# Designing a minibinder against gluconate 5-dehydrogenase

The target is gluconate 5-dehydrogenase from Pseudomonadota.

Target sequence: MSLAKLQDLTGRVALVTGGSRGLGLQIAEVLGELGAKVAITARKRDELDAAAAHLKALGIEALPMVCDMGRLQTVPPMIEQVVAALGPIDILVNNAGTSWGAATIEHTLDGWNKVINLNVTAIFIASQEVGRRCMVPRRSGKVINIASIQGLTGCYPEGTPTLAYNASKGAVVNLTRTLANEWAPLGINVNAIAPGYFPTKMTAQLDQSATAHMAPMNREGGPEDLKGVAALLASDACAFITGQTIAVDGGVTAV

The starting design is a helical minibinder of 94 residues: MSRVIKELYKFIIEIYRKGKLEGAAKKAFARLIAQMYILVDDDDDYDEEKLENLERSLERFMERRPELKELMEAVIEKVRELKERVREEERRRR

This is the structural model for those sequences.
Amino acid sequence: MSLAKLQDLTGRVALVTGGSRGLGLQIAEVLGELGAKVAITARKRDELDAAAAHLKALGIEALPMVCDMGRLQTVPPMIEQVVAALGPIDILVNNAGTSWGAATIEHTLDGWNKVINLNVTAIFIASQEVGRRCMVPRRSGKVINIASIQGLTGCYPEGTPTLAYNASKGAVVNLTRTLANEWAPLGINVNAIAPGYFPTKMTAQLDQSATAHMAPMNREGGPEDLKGVAALLASDACAFITGQTIAVDGGVTAV
Amino acid sequence: MSRVIKELYKFIIEIYRKGKLEGAAKKAFARLIAQMYILVDDDDDYDEEKLENLERSLERFMERRPELKELMEAVIEKVRELKERVREEERRRR
């Protein structure tokens, strides 16, 4: 089978949480470029509609789903709606996330729970529901969890600590390994991407020299730098790759 | 108005760009920027509580790094300005 056929997602359904901007939108874009129908979630209707319009202008079938992934009870009904509209989910991209800055001794439990609920528990709930409804009965699927280089290293002490965020991203790395082991006999691959410093919509026009200097490649990630790894991990090209976390960080974590 | 964390991030970047930082001081400030990068969120902005937490953390950082005191005082003053803006916006919503 050719590489082009291995990477062809025609007829597949992808769900990308937090897909209205940033890394989630970049991933949704590449999966659609490869032929997938794409559902994207976000909390803000206007950003979600703009992202869906952007994807449709590229010829991608896009389904916008308003959902706060941190409101855990709303996740299974959202997934049911995606399945009803597009069919069984073949590819799950768990990208929605948040952060919280506080000194450890001042960190509120509410702040901690907000980060853990969205960055970890929502991944569990989405994986459970997509697994139960789609991937396990069909013995097929691809799960991509968006970790962070902050899940591979501790945070810098300069400025404000991000204990809950770093702990949550470390949890995603090991959750990926454990779920991959469980689902490997079922023909389901589970992997993670650990991004480094990528510009957001709001930071793209700002000087990037400080964060660029953190990377041996001396730049931030660009709007295409996740496309290759996403294409690999979402497709049959990764059939013998599971339980892995791939840093896409310009070398930040290699030194 | 609701993008106070982005405005703070931009302010810190401008200090880094124009500052004559070298060696360990430059590394410390770049790491500060890397930590602030984690906090930028296009969906949500910082409320008064989060800005108060940030202010206290930056004050502790300044105490540990006296060679950065003048620059950190400017950063902390910017946080205080943004806190006052958030307080004023909350009063008007009521």

The site is made largely of loops. The binder's helix 1 lies along target residues M202 to A210, helix 2 reaches between the target's Y156–T162 loop and Y197, and helix 3 runs past target W100 and E106. An acidic binder loop after helix 2 faces target R21, R43 and K44.

All structures and effects on binding here are computed by a prediction model, not measured.

## Round 1: Y16F and D44E

Y16F with D44E is predicted to make the binder bind worse than the starting design. F16, in helix 1, still rests on target A210 without its hydroxyl. The longer E44, in the acidic loop, keeps the salt bridge to target R43 and adds one to target K114. Helix 2 meanwhile trades contacts, losing some with target Y156 and Y197, which may outweigh the added charge pairing. The starting design remains the running best.

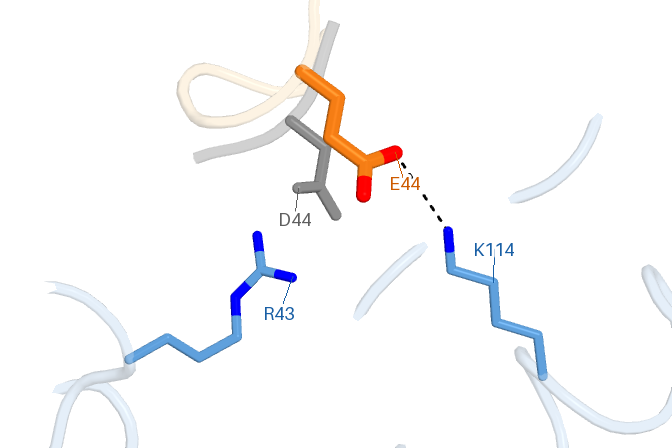
D44E beside target R43 and K114, with the old side chain gray, the new one orange and target residues blue. Here and below, any dashes link polar atoms that lie close in one sampled model; only those that persist from model to model count as bonds in the text.

## Round 2: Y16F and Y46A

With Y16F and Y46A, the complex is expected to form far less readily, and the model cannot place the binder reliably. Binder Y46, a loop residue, only grazes target G101, so its contacts do not explain the loss. Since F16 still docked in round 1, suspicion falls on Y46A, perhaps because the ring supports the loop's shape. Both mutations are dropped.

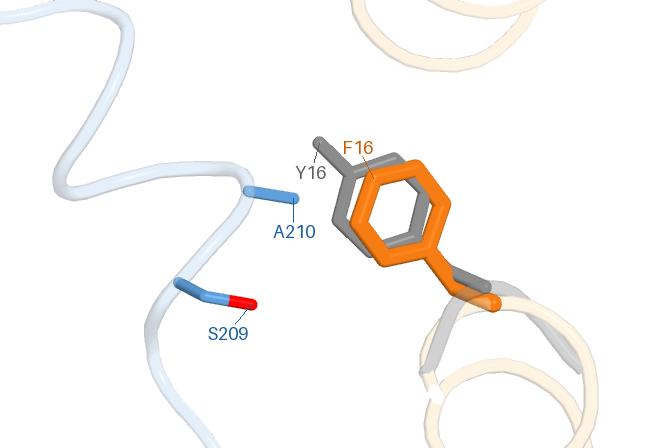
Y16F near target S209 and A210, with the variant laid onto the earlier pose.

## Round 3: A34G and S57D

Once A34G and S57D are introduced, predicted binding is far looser, with no dependable pose. A34, in helix 2, sits against target Y156 and Y197; glycine removes that methyl group and tends to destabilize helices. In helix 3, S57D puts a charge where serine hydrogen-bonds to target T160. Either could be responsible, and neither is kept.

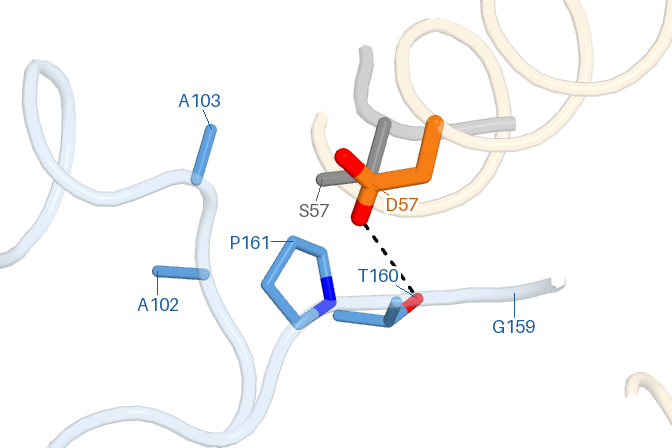
S57D among target A102, A103 and G159–P161.

## Round 4: D42Y and D43H

The computed effect of D42Y and D43H is strongly negative, leaving the binder without a credible placement. Both loop aspartates form salt bridges with target R21, and D42 also hydrogen-bonds to the backbone of target K201. Rings here remove negative charge and may crowd the loop. The running best is unchanged.

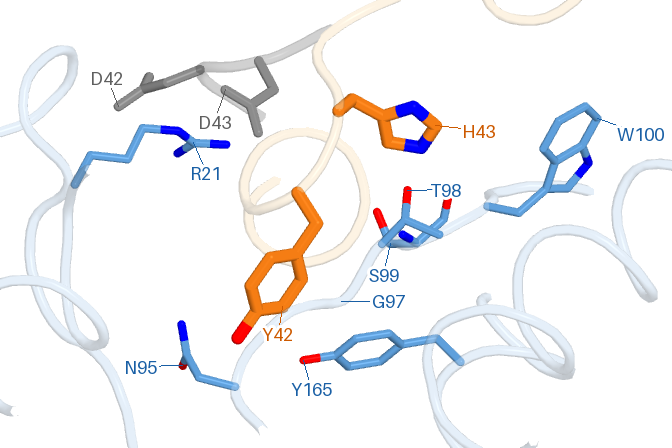
D42Y and D43H near target R21, T98, S99 and W100, overlaid on the earlier pose.

## Round 5: R3Y and Y9F

R3Y and Y9F, both in helix 1, make the modelled binding worse. Y3 removes a likely repulsion with target K44 but gives up the arginine's contact with target M202. F9 still lies against target T203 and L206. Farther away, binder A34 and Q35 lose their hold on target Y156, a possible source of the decline. The pair is set aside.

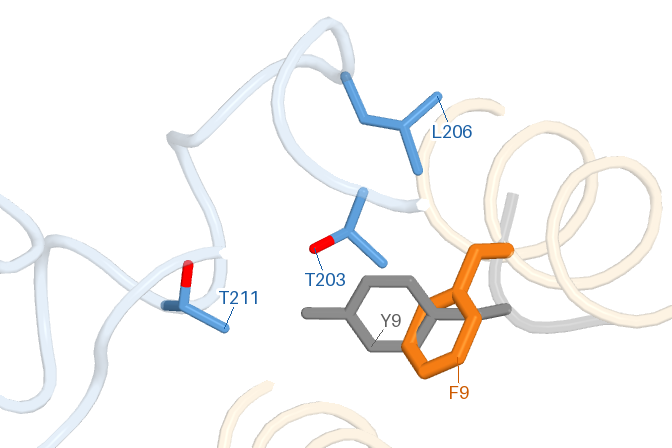
Y9F beside target T203, L206 and T211.

## Round 6: K6P and R31L

If the binder takes K6P and R31L, the complex is predicted to form far less readily, and its geometry becomes uncertain. Proline replaces a lysine resting on target M202 and may distort helix 1. In helix 2, leucine cannot reproduce the salt bridge from R31 to target E158. The two costs cannot be separated, and neither mutation is retained.

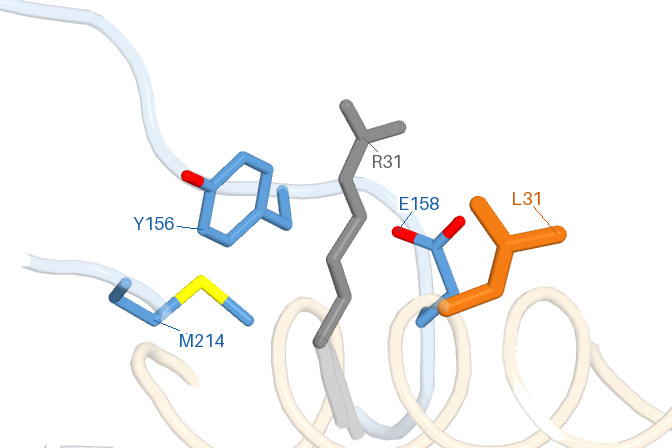
R31L near target Y156, E158 and M214, superposed on the earlier pose.

## Round 7: L32M and K50L

With L32M and K50L in place, the binder is predicted to bind more tightly. In helix 2, L32 hardly reached target E158 and G159, whereas the longer, flexible methionine settles against both. In helix 3, L50 keeps the contact with target W100 and adds G101, offering the indole a nonpolar neighbour. Binder E49 also gains contacts with target W100 and T108. Closer packing plausibly explains the gain, and this variant becomes the running best.

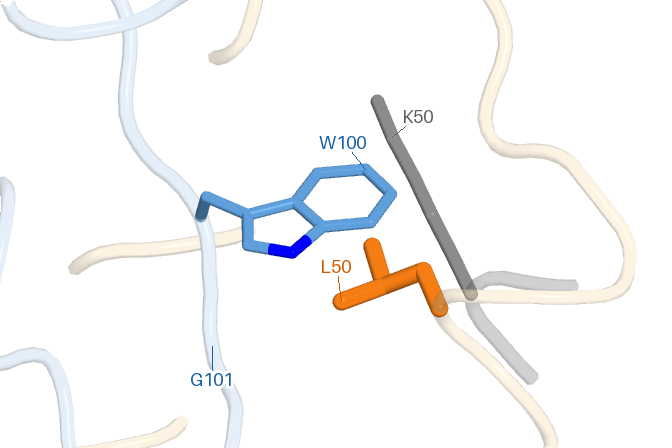
K50L against target W100 and G101.

## Round 8: A30K and E49Q

The predicted effect of A30K and E49Q is roughly neutral. K30, in helix 2, extends the contact with target A210 to M214. Q49, in helix 3, stays on target W100 but loses the hydrogen bond to target T108. These changes may cancel, or both may matter little. The round 7 design stays.

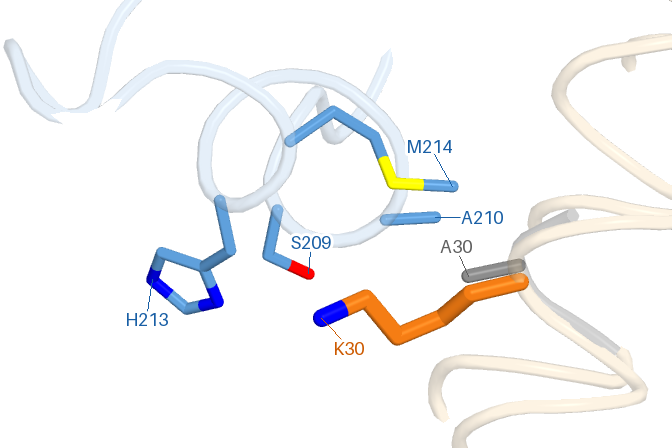
A30K beside target S209, A210, H213 and M214.

## Round 9: Y16F, Q35N, Y37H and D42A

Y16F, Q35N, Y37H and D42A together make the binder bind better in the model. In helix 2, the shorter N35 keeps hydrogen bonds to the backbone of target Y156 and T160 and adds E158, while giving up C155 and T162. A compact amide seems to suit this loop's exposed backbone. H37 touches less of the target than tyrosine did, but retains target Y197, T211 and the hydrogen bond to the F198 backbone.

A42 exchanges a hydrogen bond with target T98 for one from its own backbone to target S99. F16 keeps target A210 and releases S209. No single mutation can be credited, and all four enter the new running best.

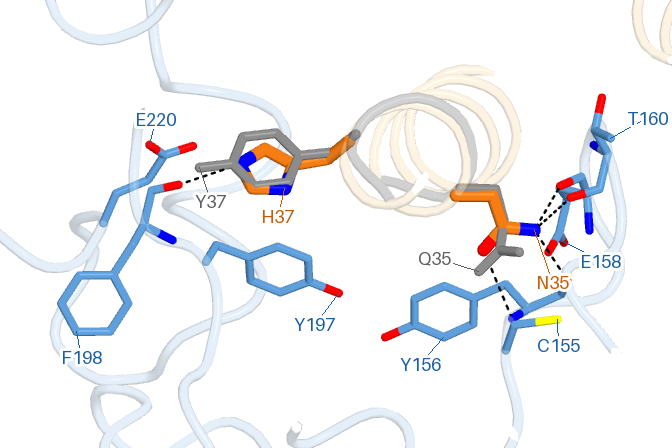
Q35N and Y37H with target Y156, E158, T160, Y197 and F198.

## Round 10: M1L, I33L, L39I and L54G

Given M1L, I33L, L39I and L54G, the complex is expected to form far less readily, and no convincing pose emerges. The first three reshape nonpolar contacts: the terminal M1 with target R21 and T200, and in helix 2, I33 with target A210 and L39 with target W100, G101, T160 and T162. Beta-branched isoleucine may fit that last niche poorly. L54G strips a side chain from target T160 and may loosen helix 3. None is carried forward.

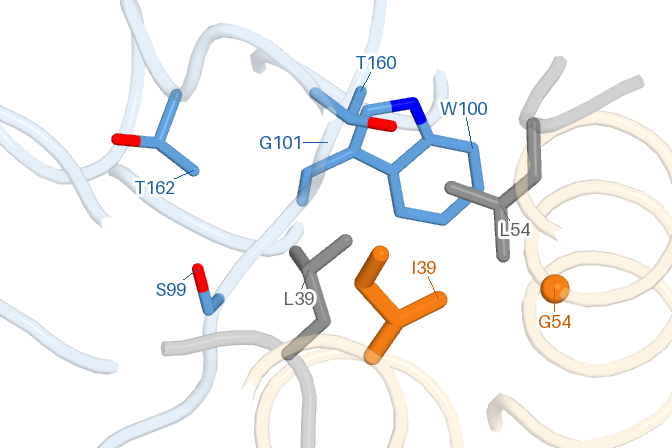
L39I and L54G near target W100, G101, T160 and T162.

## Round 11: I12A, I13T, S57D and F61V

After I12A, I13T, S57D and F61V, modelled binding is about as before. In helix 1, position 12 has no lasting target contact either way, and T13 largely withdraws from target D207. In helix 3, V61 keeps target E158 but loses G159. D57 preserves the hydrogen bond to target T160 and adds one to the backbone of target A103, though it approaches the like-charged target E106.

Aspartate is thus tolerated here, which points to A34G as the likelier problem in round 3, albeit in a different background. The round 9 design stays.

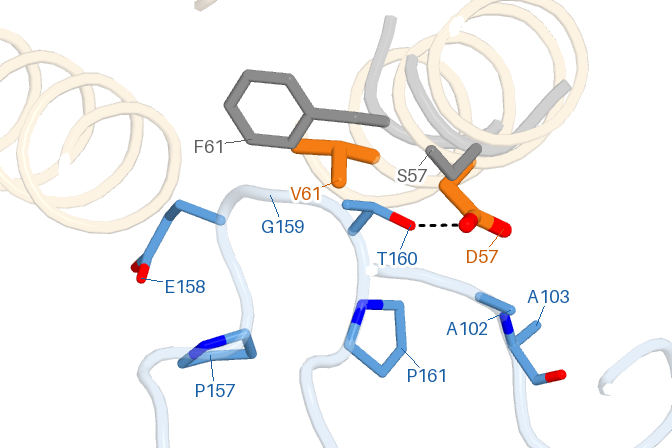
S57D and F61V along target A102, A103 and P157–P161.

## Round 12: I13N and D41G

I13N with D41G has a strongly negative predicted effect. N13 leaves target D207 and only brushes target L206, S209 and A210. G41, at the end of helix 2, loses the backbone hydrogen bond to target T98, and neighbouring A42 loses its bond to target S99. Since T13 weakened the D207 contact without evident cost, added flexibility at 41 is a reasonable suspect, though asparagine may also disturb helix 1. Both are discarded.

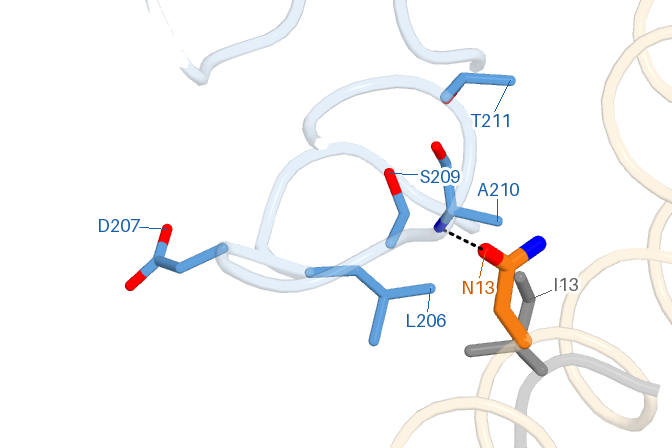
I13N near target L206, D207, S209 and A210.

## Round 13: E7M, Y9F, V40S and R60L

E7M, Y9F, V40S and R60L are predicted to make binding far worse, with no trustworthy placement. E7, in helix 1, and V40, in helix 2, have little or no target contact. Y9F removes a hydroxyl near target T203 and L206, as in round 5. R60L removes a salt bridge from helix 3 to target E106, the clearest chemical loss, though it is not tested alone. The running best is unchanged.

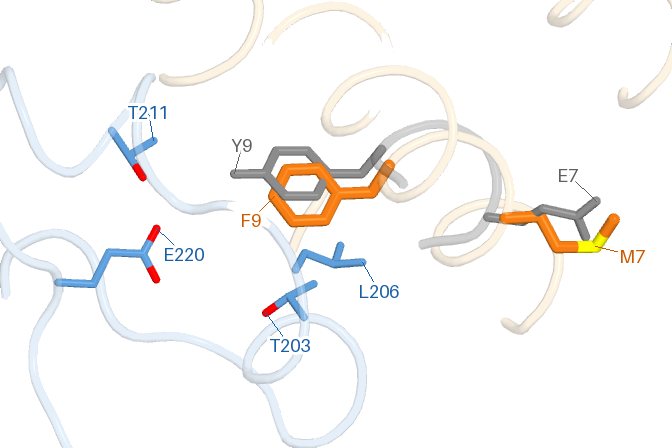
Y9F and E7M with target T203, L206, T211 and E220, shown on the earlier pose.

## Round 14: F16Y, R31F, L50F and L54S

With F16Y, R31F, L50F and L54S, the complex is computed to form far less readily. Y16 regains target S209, and F31 adds target M214 but forfeits the salt bridge to target E158. F50 loses target W100, while S54 scarcely reaches target T160. Binder N35 also loses its hydrogen bond to T160. The losses at 31 and 54 echo rounds 6 and 10, suggesting that both positions matter. The set is not kept.

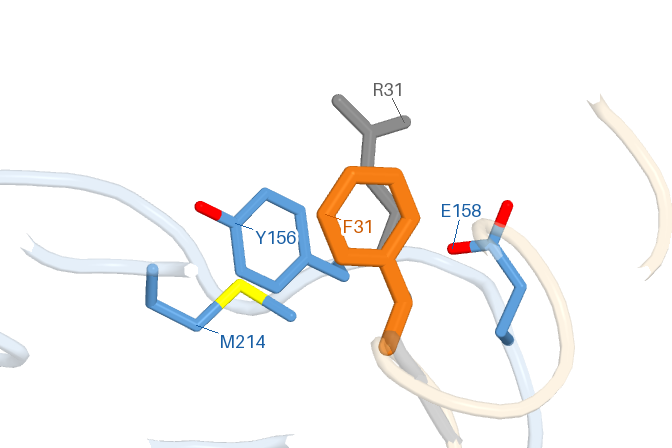
R31F beside target Y156, E158 and M214.

## The resulting design

The best design overall comes from round 9 and carries Y16F, L32M, Q35N, Y37H, D42A and K50L. It is predicted to bind far better than the start, with a confidently modelled interface.

Final sequence: MSRVIKELYKFIIEIFRKGKLEGAAKKAFARMIANMHILVDADDDYDEELLENLERSLERFMERRPELKELMEAVIEKVRELKERVREEERRRR

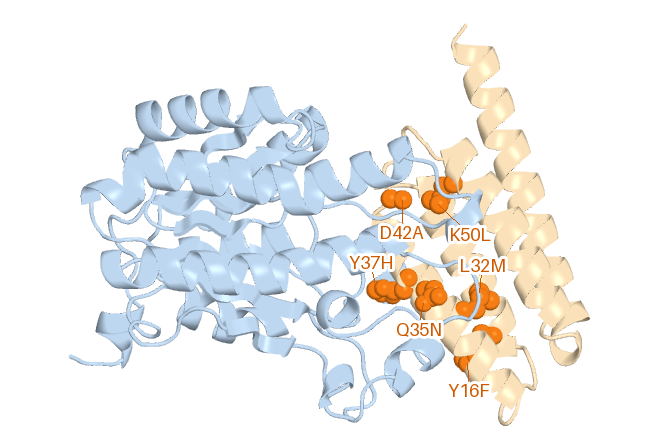
The final complex, with the target pale blue, the binder pale orange and side chains that differ from the start as orange spheres.

## What this target wants

The predictions favor an interface centred on helix 2. That means alanine at binder position 34 against target Y156 and Y197, a short amide at 35 for the loop backbone, and a hydrogen-bonding ring at 37 beside target F198. Nonpolar M32, I38, L39, L50 and L54 cover the target's loops around W100 and T160.

They also favor positive residues at 31, 56 and 60 opposite target E158 and E106, and aspartates at 43–45 opposite target R43 and K44. Alanine at 42 fits a loop that hydrogen-bonds through its backbone to target T98 and S99. Helix 1 covers target M202 to A210 through K6, Y9 and F16, while positions 12, 13, 30, 49, 57 and 61 tolerate some change.

The changes to avoid are glycine or proline in the helices, loss of the charge at 31 or 60, small residues at 46 or 54, and rings at 42 and 43. Each appears only in company with other mutations, so these cautions remain inferences.